Mutating a minibinder against a Clostridium NUDIX hydrolase

Target sequence: MIKFEENGVVFNLRTAGIIIEDGYVFLERKESDDFWSIPGGRTEFMEETYDTVIREYKEELNAIVKPIRQVYLTEDFFVYEKSQYHEIGFYYLTELVSREFADKNKTYIGKEGREDLIYKWFNLELINNIKVYPKFLEEGLLNIPDKIEKIIQK

Starting binder, 71 residues: HDDEDEAEEEIRRLRREAIRLILKYADLQMRLADNDGDNDEDDRRELQDAQQAAQQAILRYQQAKEELERQ

Here is the predicted structure of the unmutated complex.
Amino acid sequence: MIKFEENGVVFNLRTAGIIIEDGYVFLERKESDDFWSIPGGRTEFMEETYDTVIREYKEELNAIVKPIRQVYLTEDFFVYEKSQYHEIGFYYLTELVSREFADKNKTYIGKEGREDLIYKWFNLELINNIKVYPKFLEEGLLNIPDKIEKIIQK
Amino acid sequence: HDDEDEAEEEIRRLRREAIRLILKYADLQMRLADNDGDNDEDDRRELQDAQQAAQQAILRYQQAKEELERQ
């Protein structure tokens, strides 16, 4: 896990897998949060970012996925749970292999440690009706680039 | 205490160096990923070297923090 934490300032490296099917995007939310995000997690020491996507989906939802290609590299500066974050993000366009999670009308429950994670499909045409972070995703999910885009978000 | 100040300053330097190398690795990985299979052995080695440099910098930072906590 790549994370430096001192005096309420955190630097970390996060990798996430974007799954889009039939005009829907697959998002996660901690039960305690009021926003949705791309499923993923911190990249571990000696771990390639492709493998982070596979491991996080397996660990948190027991889902099998296939990362296809990186689409975003981000630097994001934000406050969360009273800590200031400088986060490097790797975002992969990702294929869902496990078909048991493919029903767009179902809500799925996963785990991160002892916390429940809520997973849902959202219609991309209505993505601006929900709170999604990082905020660039409001436009970025509608226009997945052919080449990796670098985003700096403050 | 001057010795404690020097150790804390060294930890800050090591943190900055680790972050710099992580960002360098992330940029290199992005550039090589855009080549989509056109990377040769030298490119793969360069990426591996950048990853190792970042990992070593992280380790040095963690070791310095642990040493300070023991004192």

The binder's two helices lie against the target's strands, where Phe4, Phe11, Leu13, Leu73, Ile88 and Phe90 form a hydrophobic surface. Loop residues such as Met46 and Ile148 and charged ones such as Glu6 and Lys147 complete the site.

All structures and binding effects here are computed, and none has been tested experimentally. Each trial makes one mutation in the binder and compares it with the template, the best design so far.

Trial 1. Ile19, in the first helix, rests on target Phe4 and Phe11. How does Ile19 to Leu rate: better, worse or tied?

Prediction: Far worse. No reliable bound arrangement emerges. Leucine is about as large and greasy but branches differently, so shape probably matters against these rings.

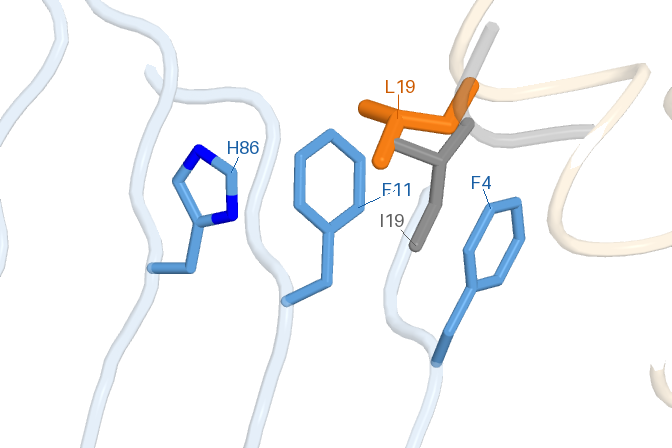
Ile19 to Leu is shown with target Phe4, Phe11 and His86, the old side chain gray, the new orange and the target's residues blue. Only one of the repeated predictions is pictured each time, with dashes for its possible hydrogen bonds; a bond that most other predictions lack is treated as absent in the text.

Trial 2. Ile11, earlier in that helix, grazes target Glu6. Would Ile11 to Asp bind better or worse than the template?

Prediction: Worse; modelled binding drops. Asp11 makes no lasting target contact, and binder Ile58 loses target Phe4. Repulsion between the new carboxylate and Glu6 may be responsible.

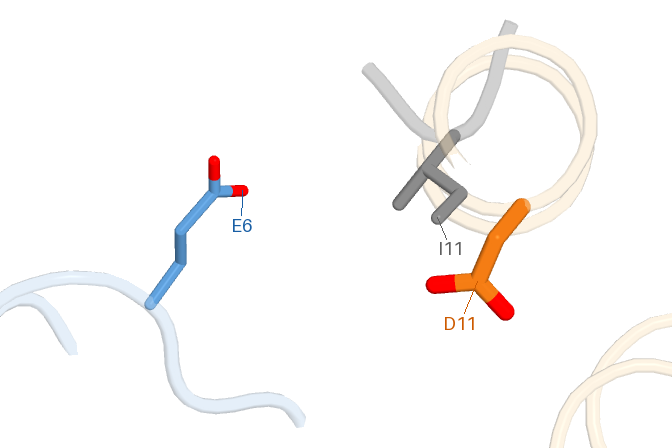
Ile11 to Asp appears beside target Glu6.

Trial 3. Ala18, in the first helix, sits against target Phe4. Is Ala18 to Glu predicted to give the better binder?

Prediction: No, far worse. The binder's placement becomes uncertain. A long, charged side chain probably cannot fit where a methyl group meets an aromatic ring.

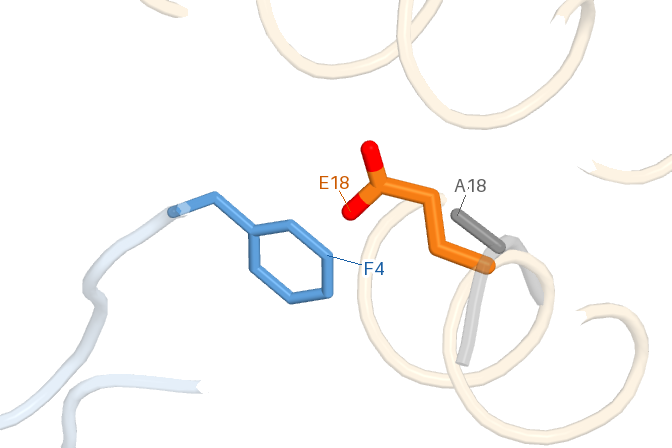
Ala18 to Glu appears beside target Phe4.

Trial 4. Ala26, two turns along, touches target Leu73 and Phe90. What does Ala26 to Leu do to affinity?

Prediction: It sharply reduces expected affinity, leaving no dependable model of the complex. Leucine suits hydrophobic neighbors, so bulk is the likely problem: it may prop the helix off the strands.

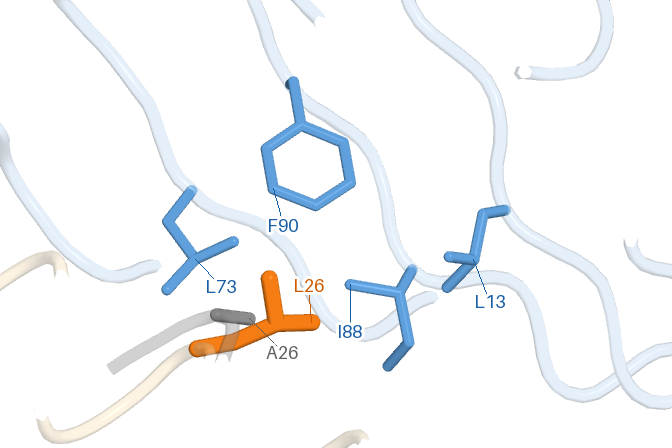
Ala26 to Leu is shown among target Leu13, Leu73, Ile88 and Phe90.

Trial 5. Ile22, in the first helix, contacts target Phe4, Phe11 and Leu13. Does Ile22 to Glu outperform the template?

Prediction: No, it underperforms badly, and its position on the target is unresolved. Burying a charge among three nonpolar side chains is probably too costly.

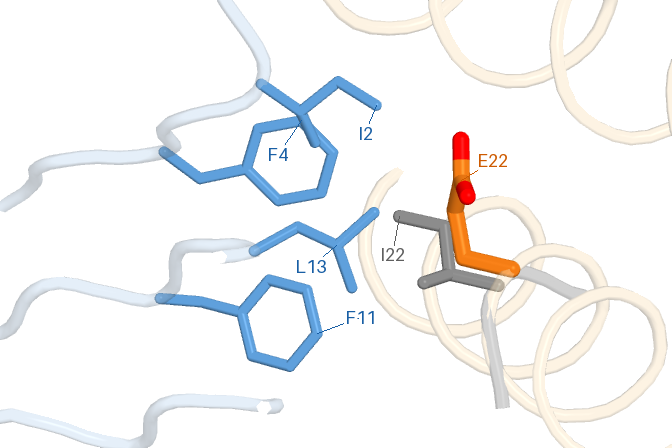
Ile22 to Glu, laid onto the earlier design's pose, is shown with target Ile2, Phe4, Phe11 and Leu13.

Trial 6. Lys65, in the second helix, brushes target Glu5 and Glu6. Does Lys65 to Gln improve binding, or is it a liability?

Prediction: It is a liability, and the modelled placement is unreliable. Even with little direct contact, a positive charge may help beside this acidic pair.

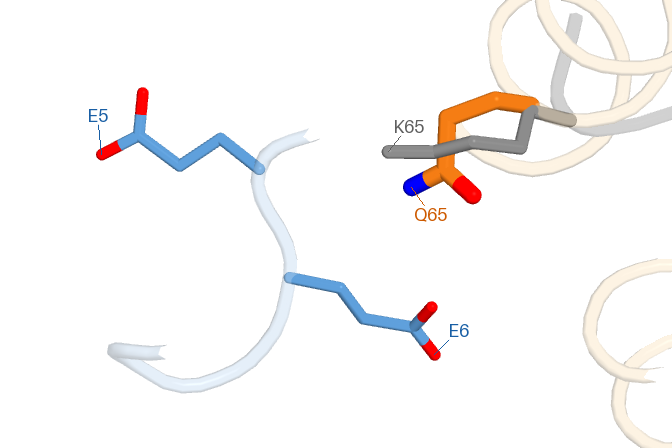
Lys65 to Gln appears beside target Glu5 and Glu6.

Trial 7. Asp27, in the first helix, lightly touches target Leu73 and Lys150. Is Asp27 to Tyr better, worse or tied?

Prediction: Worse. The ring lies against both residues, but binder Asp34 loses its packing on target Ile148. Added bulk may disturb that end of the helix, and any charge attraction to Lys150 is gone.

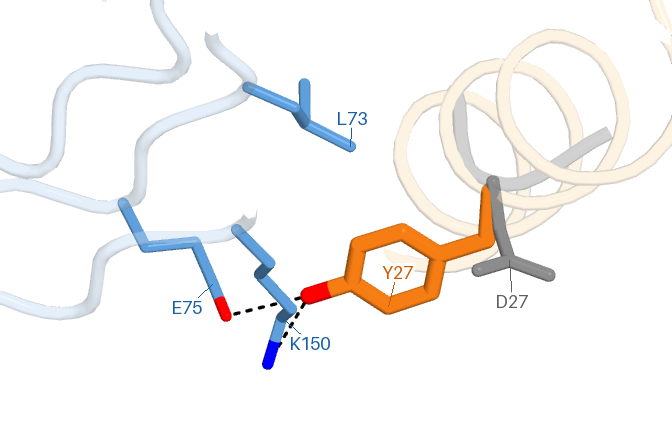
Asp27 to Tyr is shown with target Leu73, Glu75 and Lys150.

Trial 8. Ile22 nestles among target Phe4, Phe11 and Leu13. Would Ile22 to Thr bind better or worse than the template?

Prediction: Neither; about the same. Thr22 keeps only Phe11, while binder Arg15 gains target Glu6 and binder Gln29 gains target Phe90. Threonine is uncharged and branches like isoleucine, which may explain why it is tolerated where glutamate is not.

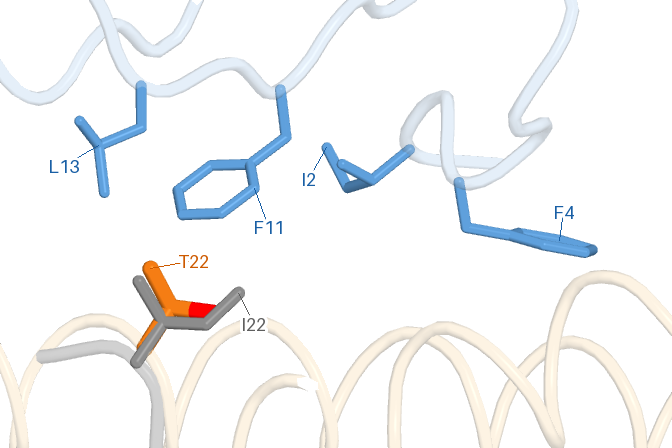
Ile22 to Thr is shown among target Ile2, Phe4, Phe11 and Leu13.

Trial 9. Met30, late in the first helix, lies on target Leu73 and Ile148. Is Met30 to Arg predicted to give the better binder?

Prediction: No, a comparable one. Arg30 keeps both contacts, though binder Gln29 loses its hydrogen bond to target Thr49. Arginine's long carbon stem can probably stand in for methionine.

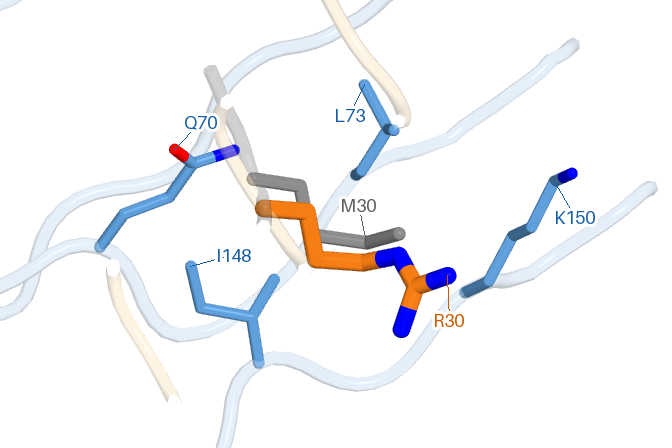
Met30 to Arg is shown with target Gln70, Leu73, Ile148 and Lys150.

Trial 10. Gln55, in the second helix, leans on target Met46. What does Gln55 to Tyr do to affinity?

Prediction: It raises computed affinity, and this variant becomes the template. Tyr55 keeps Met46 and also reaches target Phe45. A broad aromatic ring probably covers this hydrophobic loop more fully than an amide can.

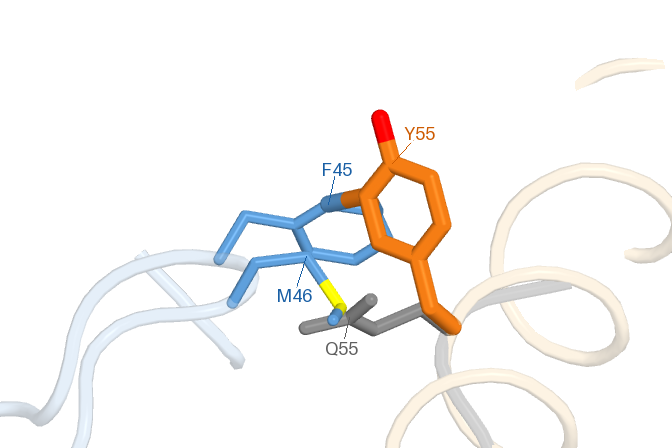
Gln55 to Tyr appears beside target Phe45 and Met46.

Trial 11. Leu23, in the first helix, meets target Glu75 and Ile88. Does Leu23 to Phe outperform the template?

Prediction: No, it underperforms. Phe23 keeps both neighbors and binder Arg15 gains target Glu6, so the contacts do not explain the drop. The rigid ring may simply fit less comfortably.

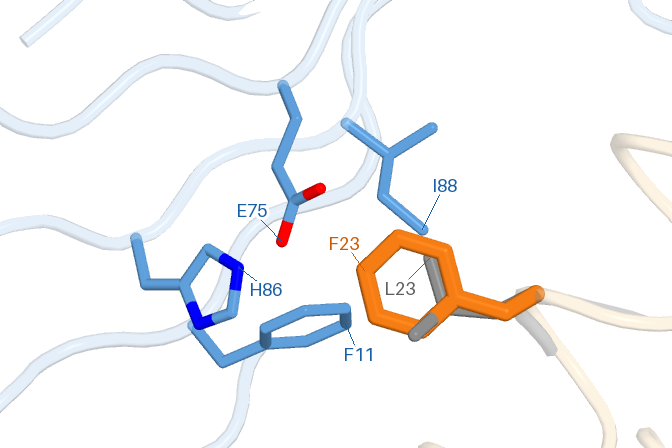
Leu23 to Phe is shown with target Phe11, Glu75, His86 and Ile88.

Trial 12. Tyr61, in the second helix, rests against target Phe4. Is Tyr61 to Leu a help or a liability?

Prediction: A liability. Leu61 still touches Phe4, but it may be a poorer partner than another ring. It also lacks a hydroxyl for hydrogen bonding to nearby target Glu6.

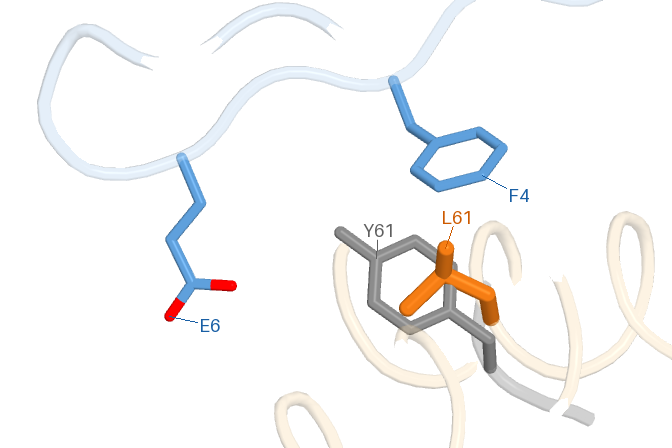
Tyr61 to Leu appears beside target Phe4 and Glu6.

Trial 13. Gln51, in the second helix, skims target Met46, Glu47 and Glu48. How does Gln51 to Lys rate: better, worse or tied?

Prediction: Tied, so the template stands. Lys51 settles against Met46 and forms a salt bridge with Glu48. At an interface edge, such a pair may only repay the cost of shedding water.

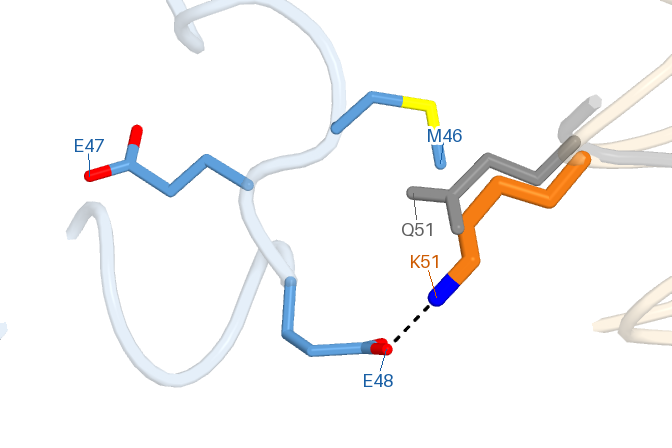
Gln51 to Lys is shown with target Met46, Glu47 and Glu48.

Trial 14. Arg15, in the first helix, makes glancing contact with target Phe4, Glu6, Val9 and Phe11. Would Arg15 to Gln bind better or worse?

Prediction: Worse; modelled binding drops. Gln15 packs against Phe4 and Glu6 and hydrogen-bonds to the backbone of target Glu5. As with binder Lys65, losing positive charge near these glutamates is the likely cost.

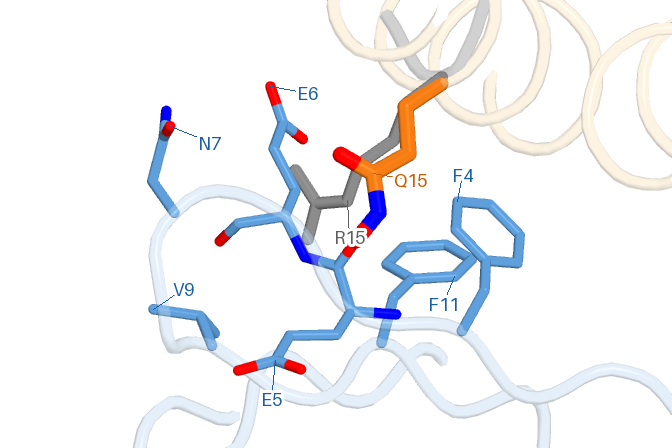
Arg15 to Gln is shown with target Phe4, Glu5, Glu6, Asn7, Val9 and Phe11.

Trial 15. Asp34, at the first helix's end, touches target Lys147 and Ile148, hydrogen-bonding to Lys147 through its own backbone and to Ile148's backbone. Is Asp34 to Asn predicted to give the better binder?

Prediction: Yes, and it joins Tyr55 in the template. Asn34 keeps the same contacts. Elsewhere, binder Lys65 gains a salt bridge with target Glu6, while binder Gln29 loses its hydrogen bond to target Thr49. The local contacts leave the gain unexplained, though a neutral amide may be easier to bury against backbone.

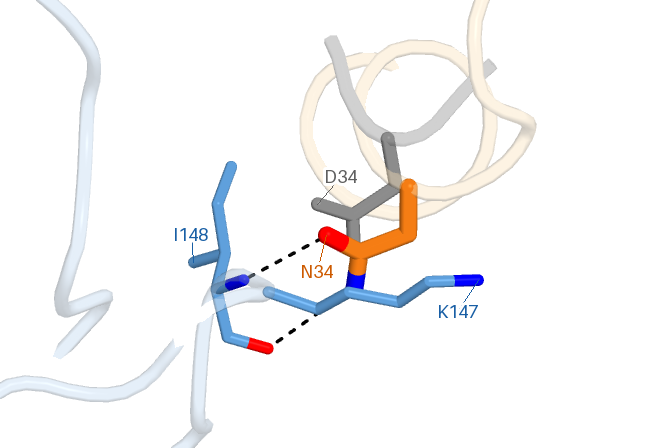
Asp34 to Asn appears beside target Lys147 and Ile148.

Trial 16. In this template, Met30 touches target Leu73, Ile148 and Lys150. What does Met30 to Arg do to affinity now?

Prediction: It leaves expected affinity about the same, and methionine stays. Arg30 keeps all three contacts, again suggesting that a long, flexible side chain suffices.

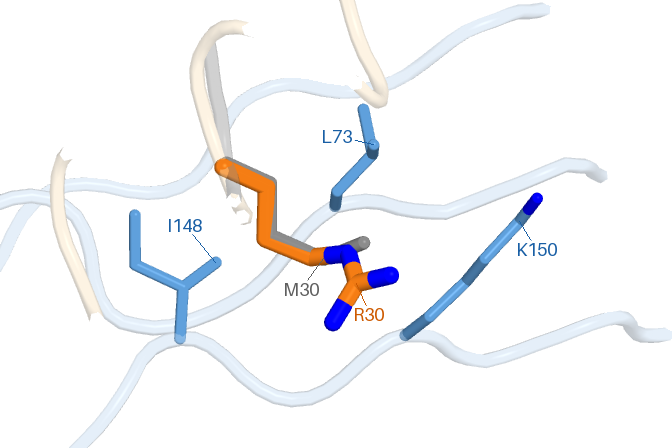
Met30 to Arg is shown with target Leu73, Ile148 and Lys150.

Trial 17. Ile58, in the second helix, sits among target Ile2, Phe4 and Phe45. Does Ile58 to Leu outperform the template?

Prediction: No, it underperforms. Leu58 keeps those neighbors and binder Gln51 gains target Met46, but binder Tyr61 loses both its packing and its hydrogen bond with target Glu6. The altered branching may shift the helix.

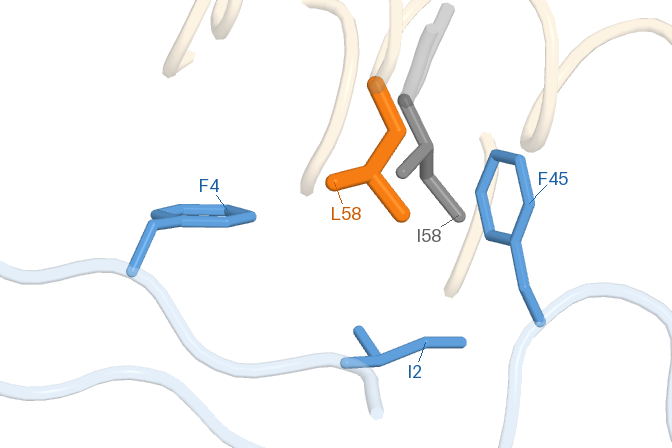
Ile58 to Leu is shown among target Ile2, Phe4 and Phe45.

Trial 18. Gln62, in the second helix, just reaches target Met1. Does Gln62 to Phe improve binding, or is it a liability?

Prediction: Neither; it is neutral and is not carried forward. Phe62 contacts target Phe4, but other binder residues already surround that ring, perhaps leaving little to gain.

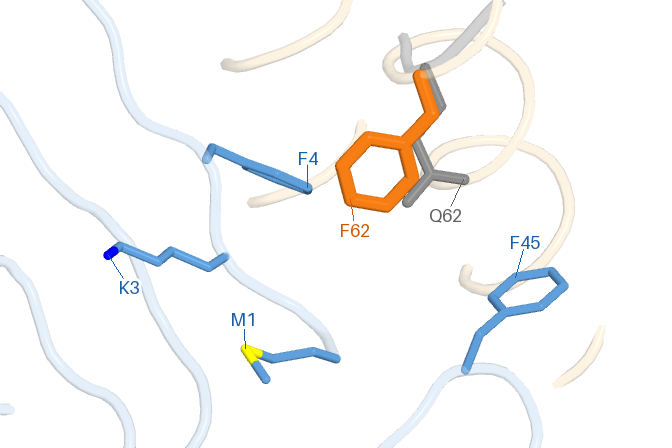
Gln62 to Phe is shown with target Met1, Lys3, Phe4 and Phe45.

The best design carries Gln55 to Tyr and Asp34 to Asn. It is predicted to bind far better than the starting binder, with a confidently modelled interface.

Final sequence: HDDEDEAEEEIRRLRREAIRLILKYADLQMRLANNDGDNDEDDRRELQDAQQAAYQAILRYQQAKEELERQ

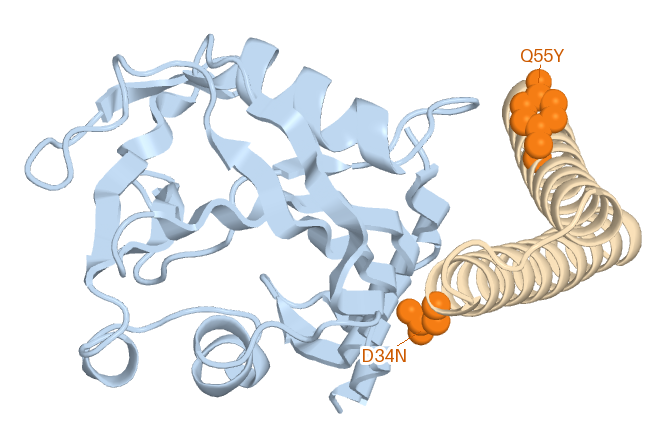
The final complex shows the target in pale blue, the binder in pale orange and side chains changed from the start as orange spheres.

What does this target want from a binder? The predictions favor a closely fitted hydrophobic core: small alanines at binder positions 18 and 26, isoleucines at 19 and 58, leucine at 23 and tyrosine at 61. Position 22 accepts isoleucine or threonine, and 30 accepts methionine or arginine. Around that core, they favor tyrosine at 55 against target Phe45 and Met46, and asparagine at 34 against target Lys147 and Ile148. They also favor keeping binder Arg15, Lys65 and Asp27, which in the final model form salt bridges with target Glu6 (the first two) and Lys150.

The predictions argue against acidic residues at binder positions 11, 18 and 22, extra bulk at 23, 26 and 27, and leucine in place of isoleucine at 19 or 58. Added contacts alone, as at 51 and 62, bring no clear computed gain.